# Nanobody mutations at the surface of a DUF1844 protein

The binder covers a helical face of a DUF1844 domain-containing protein from a Planctomycetota bacterium, together with the N-terminal stretch and a loop containing proline and methionine. The binder is a nanobody (VHH), and both chains are numbered sequentially, without an antibody numbering scheme. Every structure and binding outcome here is computed, not measured.

Target sequence: MSDEQQIPEASFLTVVYTLATQAMIALGEIPNPMTGKTAMDPRQARWHIDSLLIIRDKTRGNLTEEEEQGLANALSQVQLTYVEKTRNTATPVPDAETTPDDDGSEEANE

Starting nanobody sequence: QVQLVESGGGSVQAGGSLRLSCAASGRTSSTYYMAWFRQAPGKERENVAVINLILGSTYYAESVKGRFTISRDNAKNTVYLQMNSLKPEDTAVYYCAAQGIIYDGGRVGLSPWYWGQGTQVTVSS

Modelled complex:
Amino acid sequence: MSDEQQIPEASFLTVVYTLATQAMIALGEIPNPMTGKTAMDPRQARWHIDSLLIIRDKTRGNLTEEEEQGLANALSQVQLTYVEKTRNTATPVPDAETTPDDDGSEEANE
Amino acid sequence: QVQLVESGGGSVQAGGSLRLSCAASGRTSSTYYMAWFRQAPGKERENVAVINLILGSTYYAESVKGRFTISRDNAKNTVYLQMNSLKPEDTAVYYCAAQGIIYDGGRVGLSPWYWGQGTQVTVSS
Repeated sequence: MSDEQQIPEASFLTVVYTLATQAMIALGEIPNPMTGKTAMDPRQARWHIDSLLIIRDKTRGNLTEEEEQGLANALSQVQLTYVEKTRNTATPVPDAETTPDDDGSEEANE
Repeated sequence: QVQLVESGGGSVQAGGSLRLSCAASGRTSSTYYMAWFRQAPGKERENVAVINLILGSTYYAESVKGRFTISRDNAKNTVYLQMNSLKPEDTAVYYCAAQGIIYDGGRVGLSPWYWGQGTQVTVSS
């Protein structure tokens, strides 16, 4: 058996898990197997997430229950991770719509 | 689980060539990446070359680029490392390694690297 299956057997879920894993690598959650290091590349992560979303839309109504569940779970994982990783890198800014420059002009009142 | 057996190591003069082979057997159906690592005495194990078994794309450490080539035999669960223009600093134990994609409890991830036992390469000046 091992000599006739040198690579993973192709299936819908194999494609899904490969794209999701690539997204997780691009989010720095999984070390890149090619370099052994973690690195954050949100643009690449978005590309893989968008690819999964396209696949979901194009296969609607044409998946087994197992395939639907696997896709939904993989999407939930990568989308939640994307939000966490991109929000955690953002510097908090005042929410105020017209907040003036806090370090100078408005601070002149105080 | 996957079993990895390296062969093709040996001694060679600087400037020479060697070809390492890694035969994979057992459970290979979940293996997505195969790689060669090396470890010189007193040094940490380092990545030398990686191949993505699905896409065929490859990666090389900067120290071996242009001299080493990783490839696979589609008909035999075997990955190769062709090593040309060898230098004394290439002296090390070379390990074949495999890694797969796992899905567990609704989460995707990568397995740890699974290692072969290694084969010695010695390059004399």

The starting design is the initial lead. Each candidate carries mutations in the nanobody and is compared with the current lead.

## CDR1 and the helical face

The T28G variant is predicted to be an inconsequential change, and the lead stays. CDR1 Thr28 hydrogen-bonds to the backbone of target Gln5, whereas glycine makes no steady contact. Binder Ser30 now meets target Pro8, and binder Thr31 forms a backbone hydrogen bond with target Gln6, which may offset the loss.

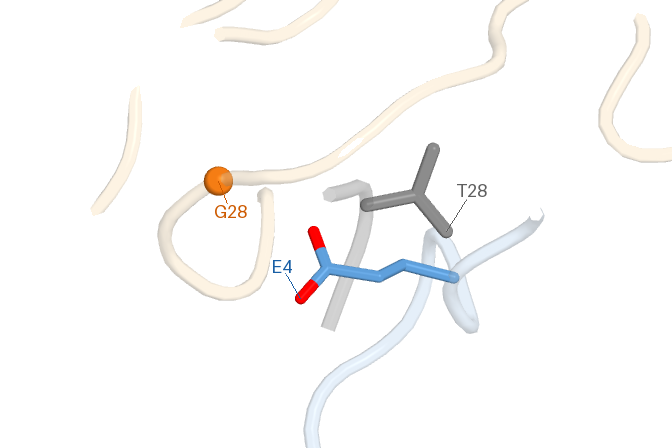
T28G near target Glu4, with the old binder laid onto the new pose, the old side chain gray, the new one orange and target residues blue. These views use one predicted model apiece and draw its polar contacts as dashes; some don't hold up in repeat predictions, and the text doesn't count them.

L110F is a probable large impairment of binding. CDR3 Leu110 sits against target Thr21, Ile30 and Pro33, between the helix and the loop. With phenylalanine, no reliable pose emerges, suggesting that a rigid ring fits this site poorly.

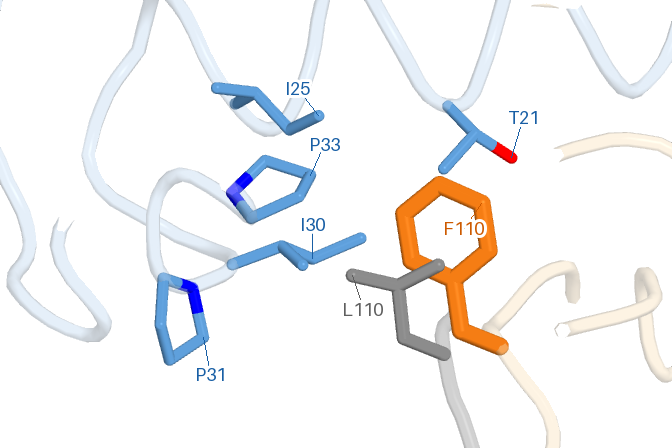
L110F with target Thr21, Ile25, Ile30, Pro31 and Pro33.

The L53V+V108Y candidate is modelled to associate far less readily than the current lead. CDR2 Leu53 only grazes target Gln6 and Ile7, while CDR3 Val108 lies against target Tyr17, Ala20 and Thr21 and hydrogen-bonds through its backbone to Gln77. The candidate has no dependable pose. Crowding by tyrosine is plausible, but neither mutation is tested alone.

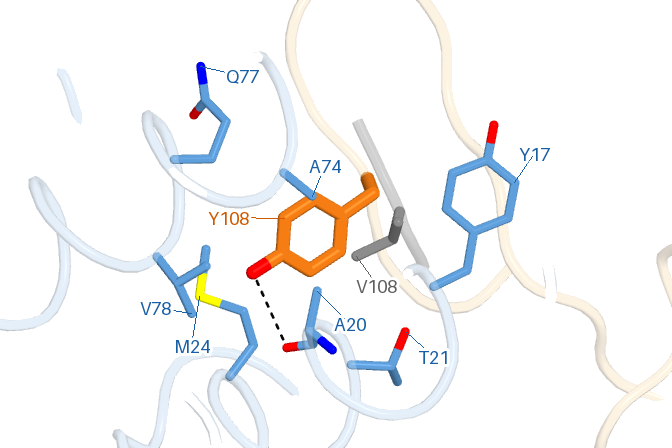
V108Y with target Tyr17, Ala20, Thr21, Met24 and Gln77.

For Y33L, computed binding is about level with the current lead, which is retained. CDR1 Tyr33 hydrogen-bonds to target Gln22 and rests against Pro33 and Met34, and leucine keeps only the proline contact. Binder Tyr32 takes up a hydrogen bond to Gln22 and binder Leu55 also reaches that residue, so neighbors may compensate, although some contacts elsewhere lapse.

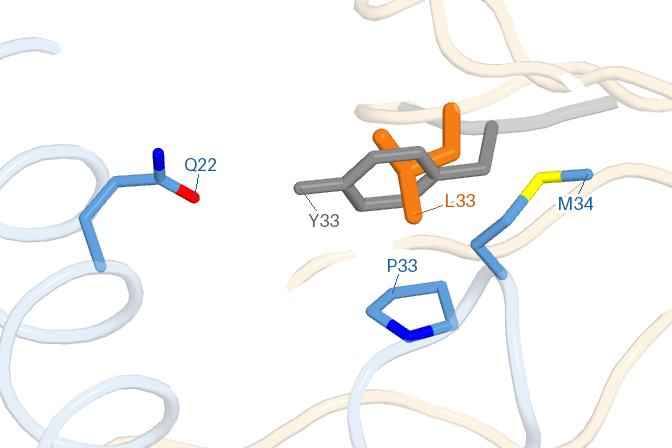
Y33L with target Gln22, Pro33 and Met34.

Y32I+Y103F greatly improves predicted affinity and becomes the current lead. In CDR1, Ile32 keeps the tyrosine's contact with target Pro8 but not with Thr14. In CDR3, Phe103 gives up a hydrogen bond to target Asn73, stays against Tyr17 and adds Thr14. Binder Val108 also reaches target Met24 and Ala74, and binder Gly106 gains a backbone hydrogen bond to Gln77. Shedding polar groups may let the loops seat more closely, though the credit belongs to the pair.

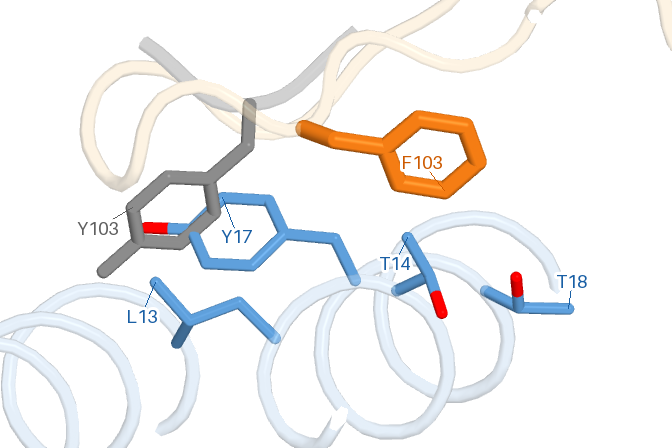
Y103F with target Leu13, Thr14, Tyr17 and Thr18, the old binder laid onto the new pose.

## CDR2 and the CDR3 backbone

The predicted change in binding for Y59I+G105K is a decrease. CDR2 Tyr59 covers target Met34 and Thr35, while isoleucine reaches only Met34. CDR3 Gly105 makes backbone hydrogen bonds to target Tyr17 and Asn73, but lysine holds no stable contact. The pose shifts, and the bond from binder Gly106 to Gln77 disappears. Glycine may permit a backbone shape that lysine disfavors, although either mutation could be responsible.

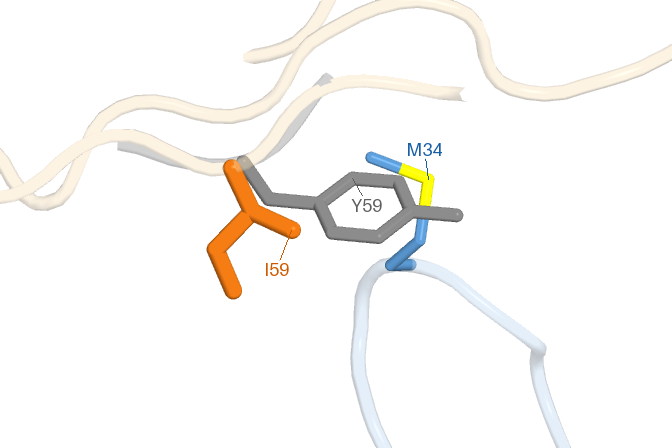
Y59I with target Met34, the old binder laid onto the new pose.

The N52Y+I54V variant is computed to be beneficial and is carried forward. CDR2 Asn52 only brushes target Met34, whereas tyrosine lies against Met34 and Gln22 and hydrogen-bonds to the latter. Val54 preserves the isoleucine's contact with target Pro8. CDR1 also gains contacts with target Ile7 and a backbone hydrogen bond to Glu9, while framework Asn47 loses its bond to Met34. The tyrosine's longer reach is an attractive explanation, but it is not isolated.

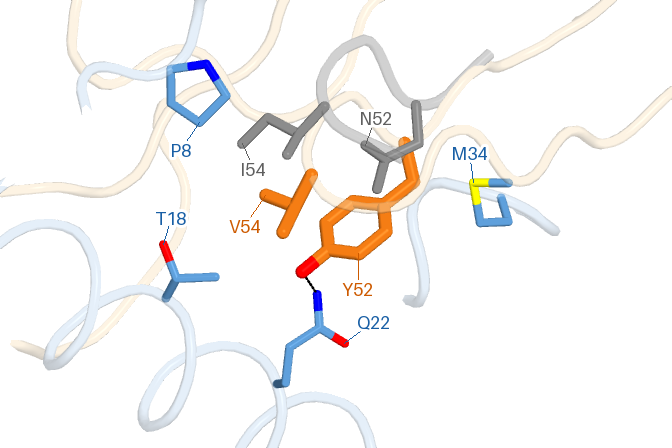
N52Y+I54V with target Pro8, Thr18, Gln22 and Met34.

## Between the helix and the Pro33 loop

G109R+L110W probably impairs binding severely. CDR3 Gly109 lies at the edge of contact with target Thr21 and Ile30, beside the site that binder Leu110 occupies. Both replacements add considerable bulk, which may explain why no trustworthy pose is found.

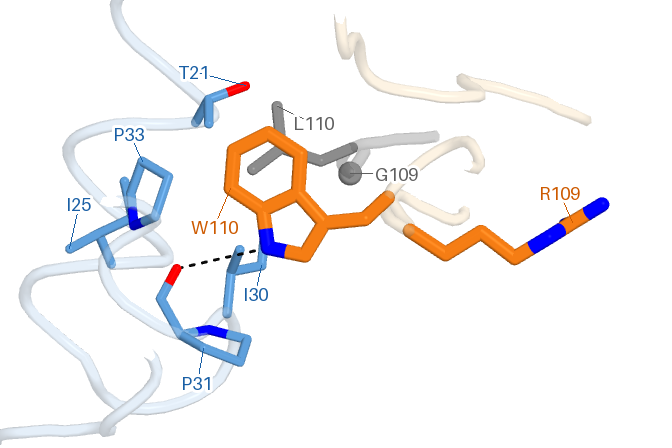
G109R+L110W with target Thr21, Ile25, Ile30, Pro31 and Pro33.

The Y33N candidate is expected to bind far less readily than the current lead. The tyrosine's contacts with target Gln22, Pro33 and Met34 give way to an uncertain pose. Leucine is tolerated here in the starting design, so the likely shortcoming of the short, polar asparagine is a lack of nonpolar surface for the loop.

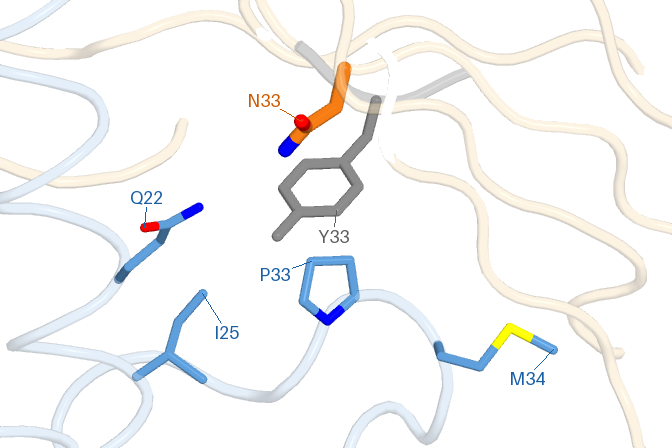
Y33N with target Gln22, Ile25, Pro33 and Met34.

For T28I+L110V, the modelled result is a large loss relative to the current lead. Binder Thr28 now rests on target Ile7, and Leu110 still spans target Thr21, Ile30 and Pro33. The candidate cannot be placed reliably. Valine may be too short for that span, although T28I could also contribute.

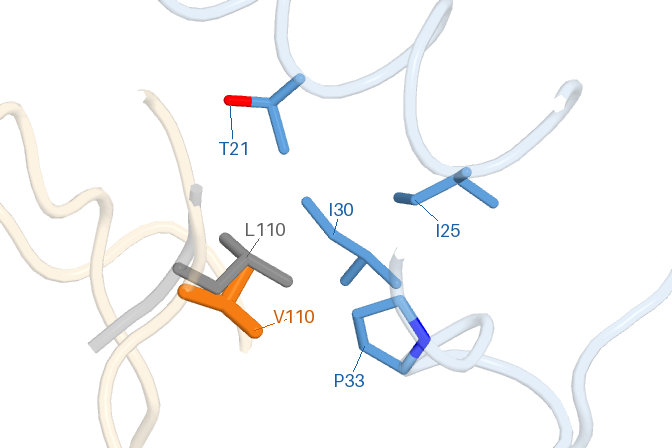
L110V with target Thr21, Ile25, Ile30 and Pro33.

## Around target Tyr17 and Gln22

F103L improves predicted affinity and becomes the current lead. Phenylalanine at this CDR3 position touches target Leu13, Thr14 and Tyr17, while leucine keeps only Tyr17. Binder Ile101 gains contact with target Thr18. The smaller side chain may let its neighbor settle against the helix, though the contacts alone do not fully explain the gain.

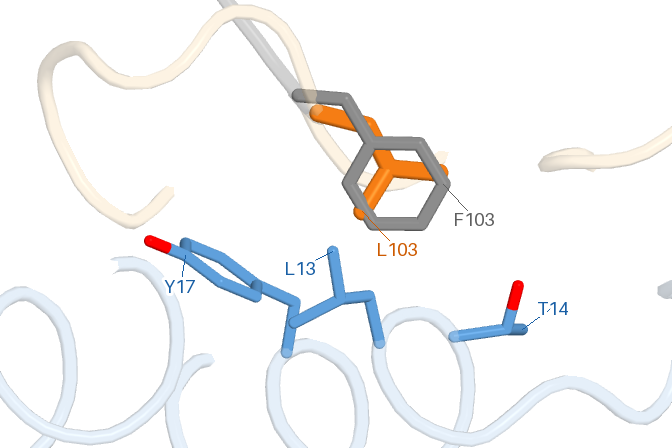
F103L with target Leu13, Thr14 and Tyr17.

For Y52F+Y59W, essentially no change in binding is predicted, and the lead stays. Binder Phe52 still touches target Gln22 but loses the hydrogen bond and the Met34 contact, and binder Tyr33 also loses its bond to Gln22. Binder Trp59 keeps target Met34 and Thr35 and adds a hydrogen bond to the Met34 backbone, while framework Asn47 bonds to the Pro33 backbone. Gains along the loop may balance losses at Gln22.

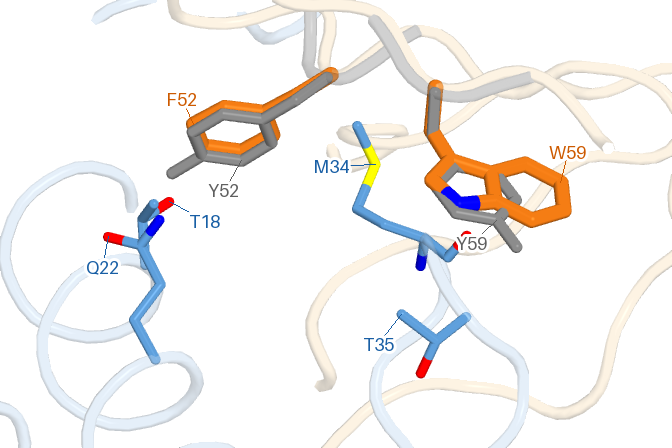
Y52F+Y59W with target Thr18, Gln22, Met34 and Thr35.

The T28S+Y52G variant is computed to be detrimental. Binder Ser28 lacks the threonine's methyl group and no longer holds target Ile7. Gly52 forfeits the hydrogen bond to target Gln22 and scarcely reaches Met34. Other binder contacts with target Ile7 and Glu9 lapse too, so reduced coverage at either site could account for the result.

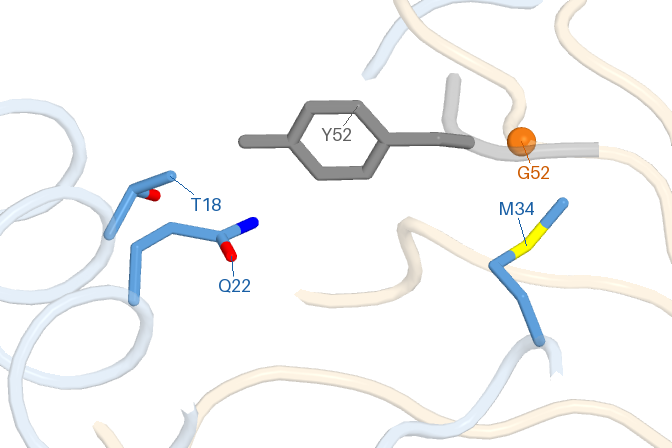
Y52G with target Thr18, Gln22 and Met34.

Y33R is a probable major impairment of binding. No convincing pose replaces the one in which the tyrosine meets target Gln22, Pro33 and Met34. Arginine is long and can donate hydrogen bonds, but its charge presumably suits this largely nonpolar spot poorly.

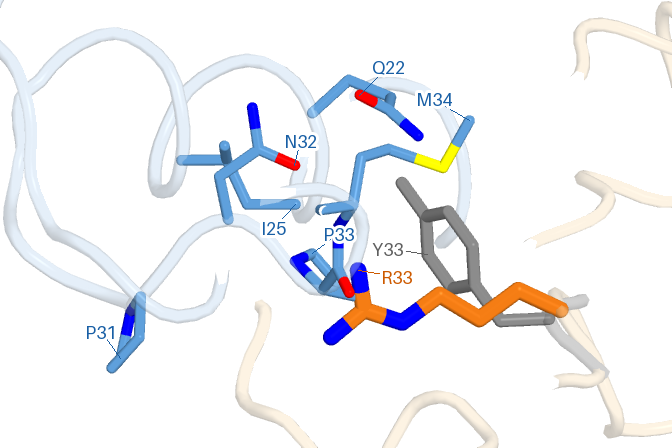
Y33R with target Gln22, Ile25, Pro33 and Met34, the variant laid onto the earlier design's pose.

The Y52N+Q99F candidate is modelled to associate far less readily than the current lead. It removes the tyrosine that contacts target Gln22 and Met34 and enlarges CDR3 Gln99, which only skims target Pro33. No reliable pose results. Earlier leads dock with Asn52, which casts suspicion on Q99F or the combination.

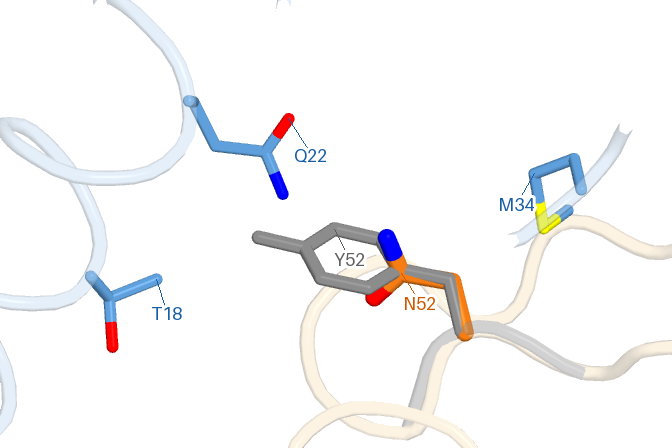
Y52N with target Thr18, Gln22 and Met34, the variant laid onto the earlier design's pose.

## CDR3 beside target Thr21 and Ile30

For L110P, computed binding falls far below that of the current lead. The leucine's contacts with target Thr21, Ile30 and Pro33 give way to an unresolved pose. Proline has less reach and constrains the backbone. Together with the other replacements, this suggests that the site needs leucine's particular shape as well as its nonpolar character.

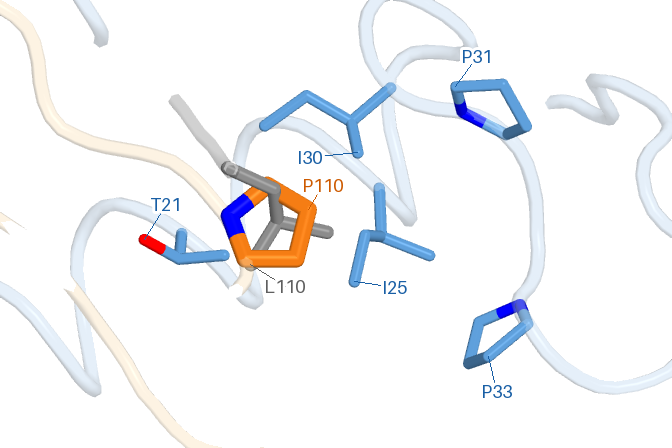
L110P with target Thr21, Ile25, Ile30, Pro31 and Pro33.

Y33F+G109R greatly weakens predicted affinity. Binder Phe33 keeps target Pro33 and adds Ile25, but loses Met34 and the hydrogen bond to Gln22. Binder Arg109 makes no lasting contact. The pose shifts, and CDR1 trades contacts with target Ile7, Pro8 and Glu9 for others, including a salt bridge from Arg27 to target Glu4. Because leucine is tolerated at binder position 33, G109R is the likelier cause.

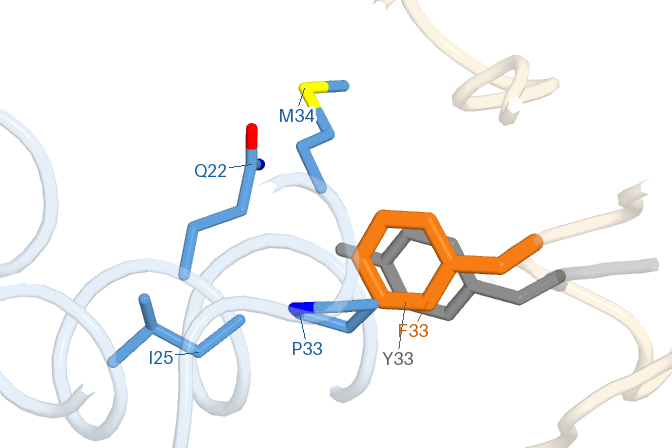
Y33F with target Gln22, Ile25, Pro33 and Met34.

The predicted change in binding for G109M is a large decrease. Methionine only grazes target Ile30, adding nothing to the glycine's marginal contacts. Binder Thr28 and Arg72 lose their hold on target Ile7, and binder Ile101 loses Thr14. These distant losses suggest that a side chain here disturbs the shape or seating of CDR3.

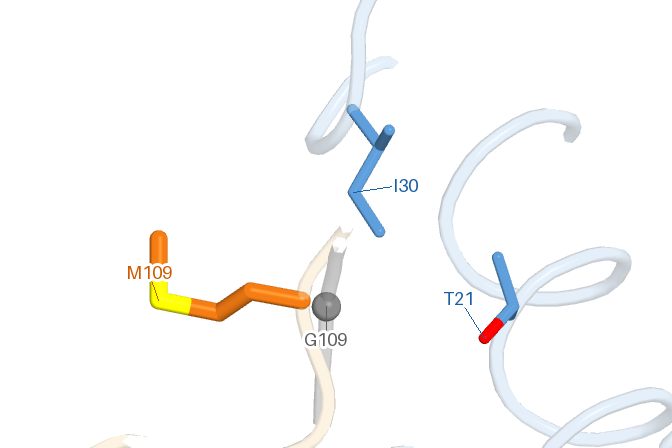
G109M with target Thr21 and Ile30.

The I101R+G109D variant is computed to be strongly detrimental. CDR3 Ile101 lies along target Thr14, Tyr17, Thr18 and Thr21, and Gly109 borders Thr21 and Ile30. With charges at both positions, no credible pose is found. Burying either charge could be costly, as could losing the glycine.

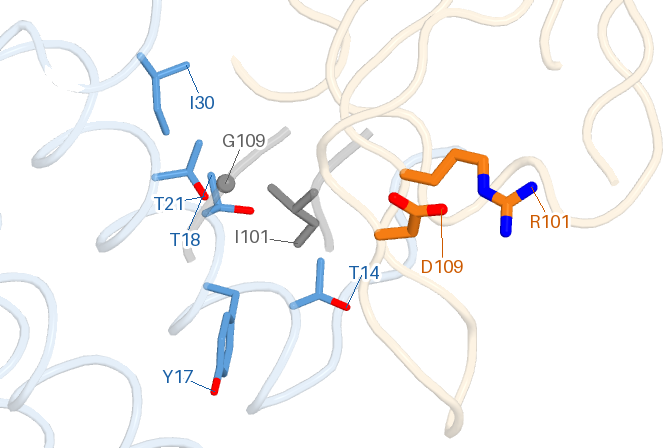
I101R+G109D with target Thr14, Tyr17, Thr18, Thr21 and Ile30, the variant laid onto the earlier design's pose.

## The resulting interface

The best design is the F103L candidate, which differs from the start by Y32I+N52Y+I54V+Y103L. Its interface is modelled with confidence, and its predicted binding is far better than that of the starting design.

Final nanobody sequence: QVQLVESGGGSVQAGGSLRLSCAASGRTSSTIYMAWFRQAPGKERENVAVIYLVLGSTYYAESVKGRFTISRDNAKNTVYLQMNSLKPEDTAVYYCAAQGIILDGGRVGLSPWYWGQGTQVTVSS

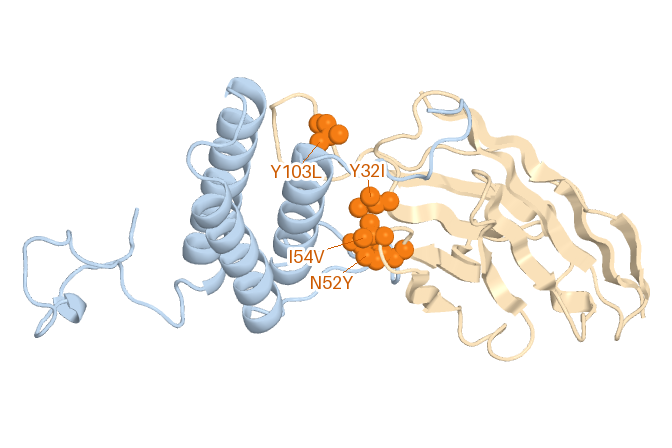
The whole final complex, with the target pale blue, the binder pale orange and side chains that differ from the start as orange spheres.

On the helical face around target Tyr17 and Thr21, the predictions favor modestly sized aliphatic side chains: binder Ile101, Leu103, Val108 and Leu110. Leucine outperforms phenylalanine at position 103, and no replacement tried at 110 succeeds. Binder Gly105 and Gly106 supply backbone hydrogen bonds to target Asn73 and Gln77. Glycine is also favored at 109, where every candidate carrying a side chain fares far worse.

At target Gln22, Pro33 and Met34, the predictions favor substantial nonpolar surface from binder positions 33, 52 and 59. Tyrosine serves at each, although leucine at 33 and the Phe52 and Trp59 pairing are tolerated, so individual hydrogen bonds to Gln22 appear replaceable. Binder Thr28, Ile32 and Val54 cover target Ile7 and Pro8 with compact side chains. The changes to avoid, on these predictions, are asparagine or arginine at binder position 33, a larger or smaller residue at 110, and added bulk or charge where CDR3 lies close to the helix.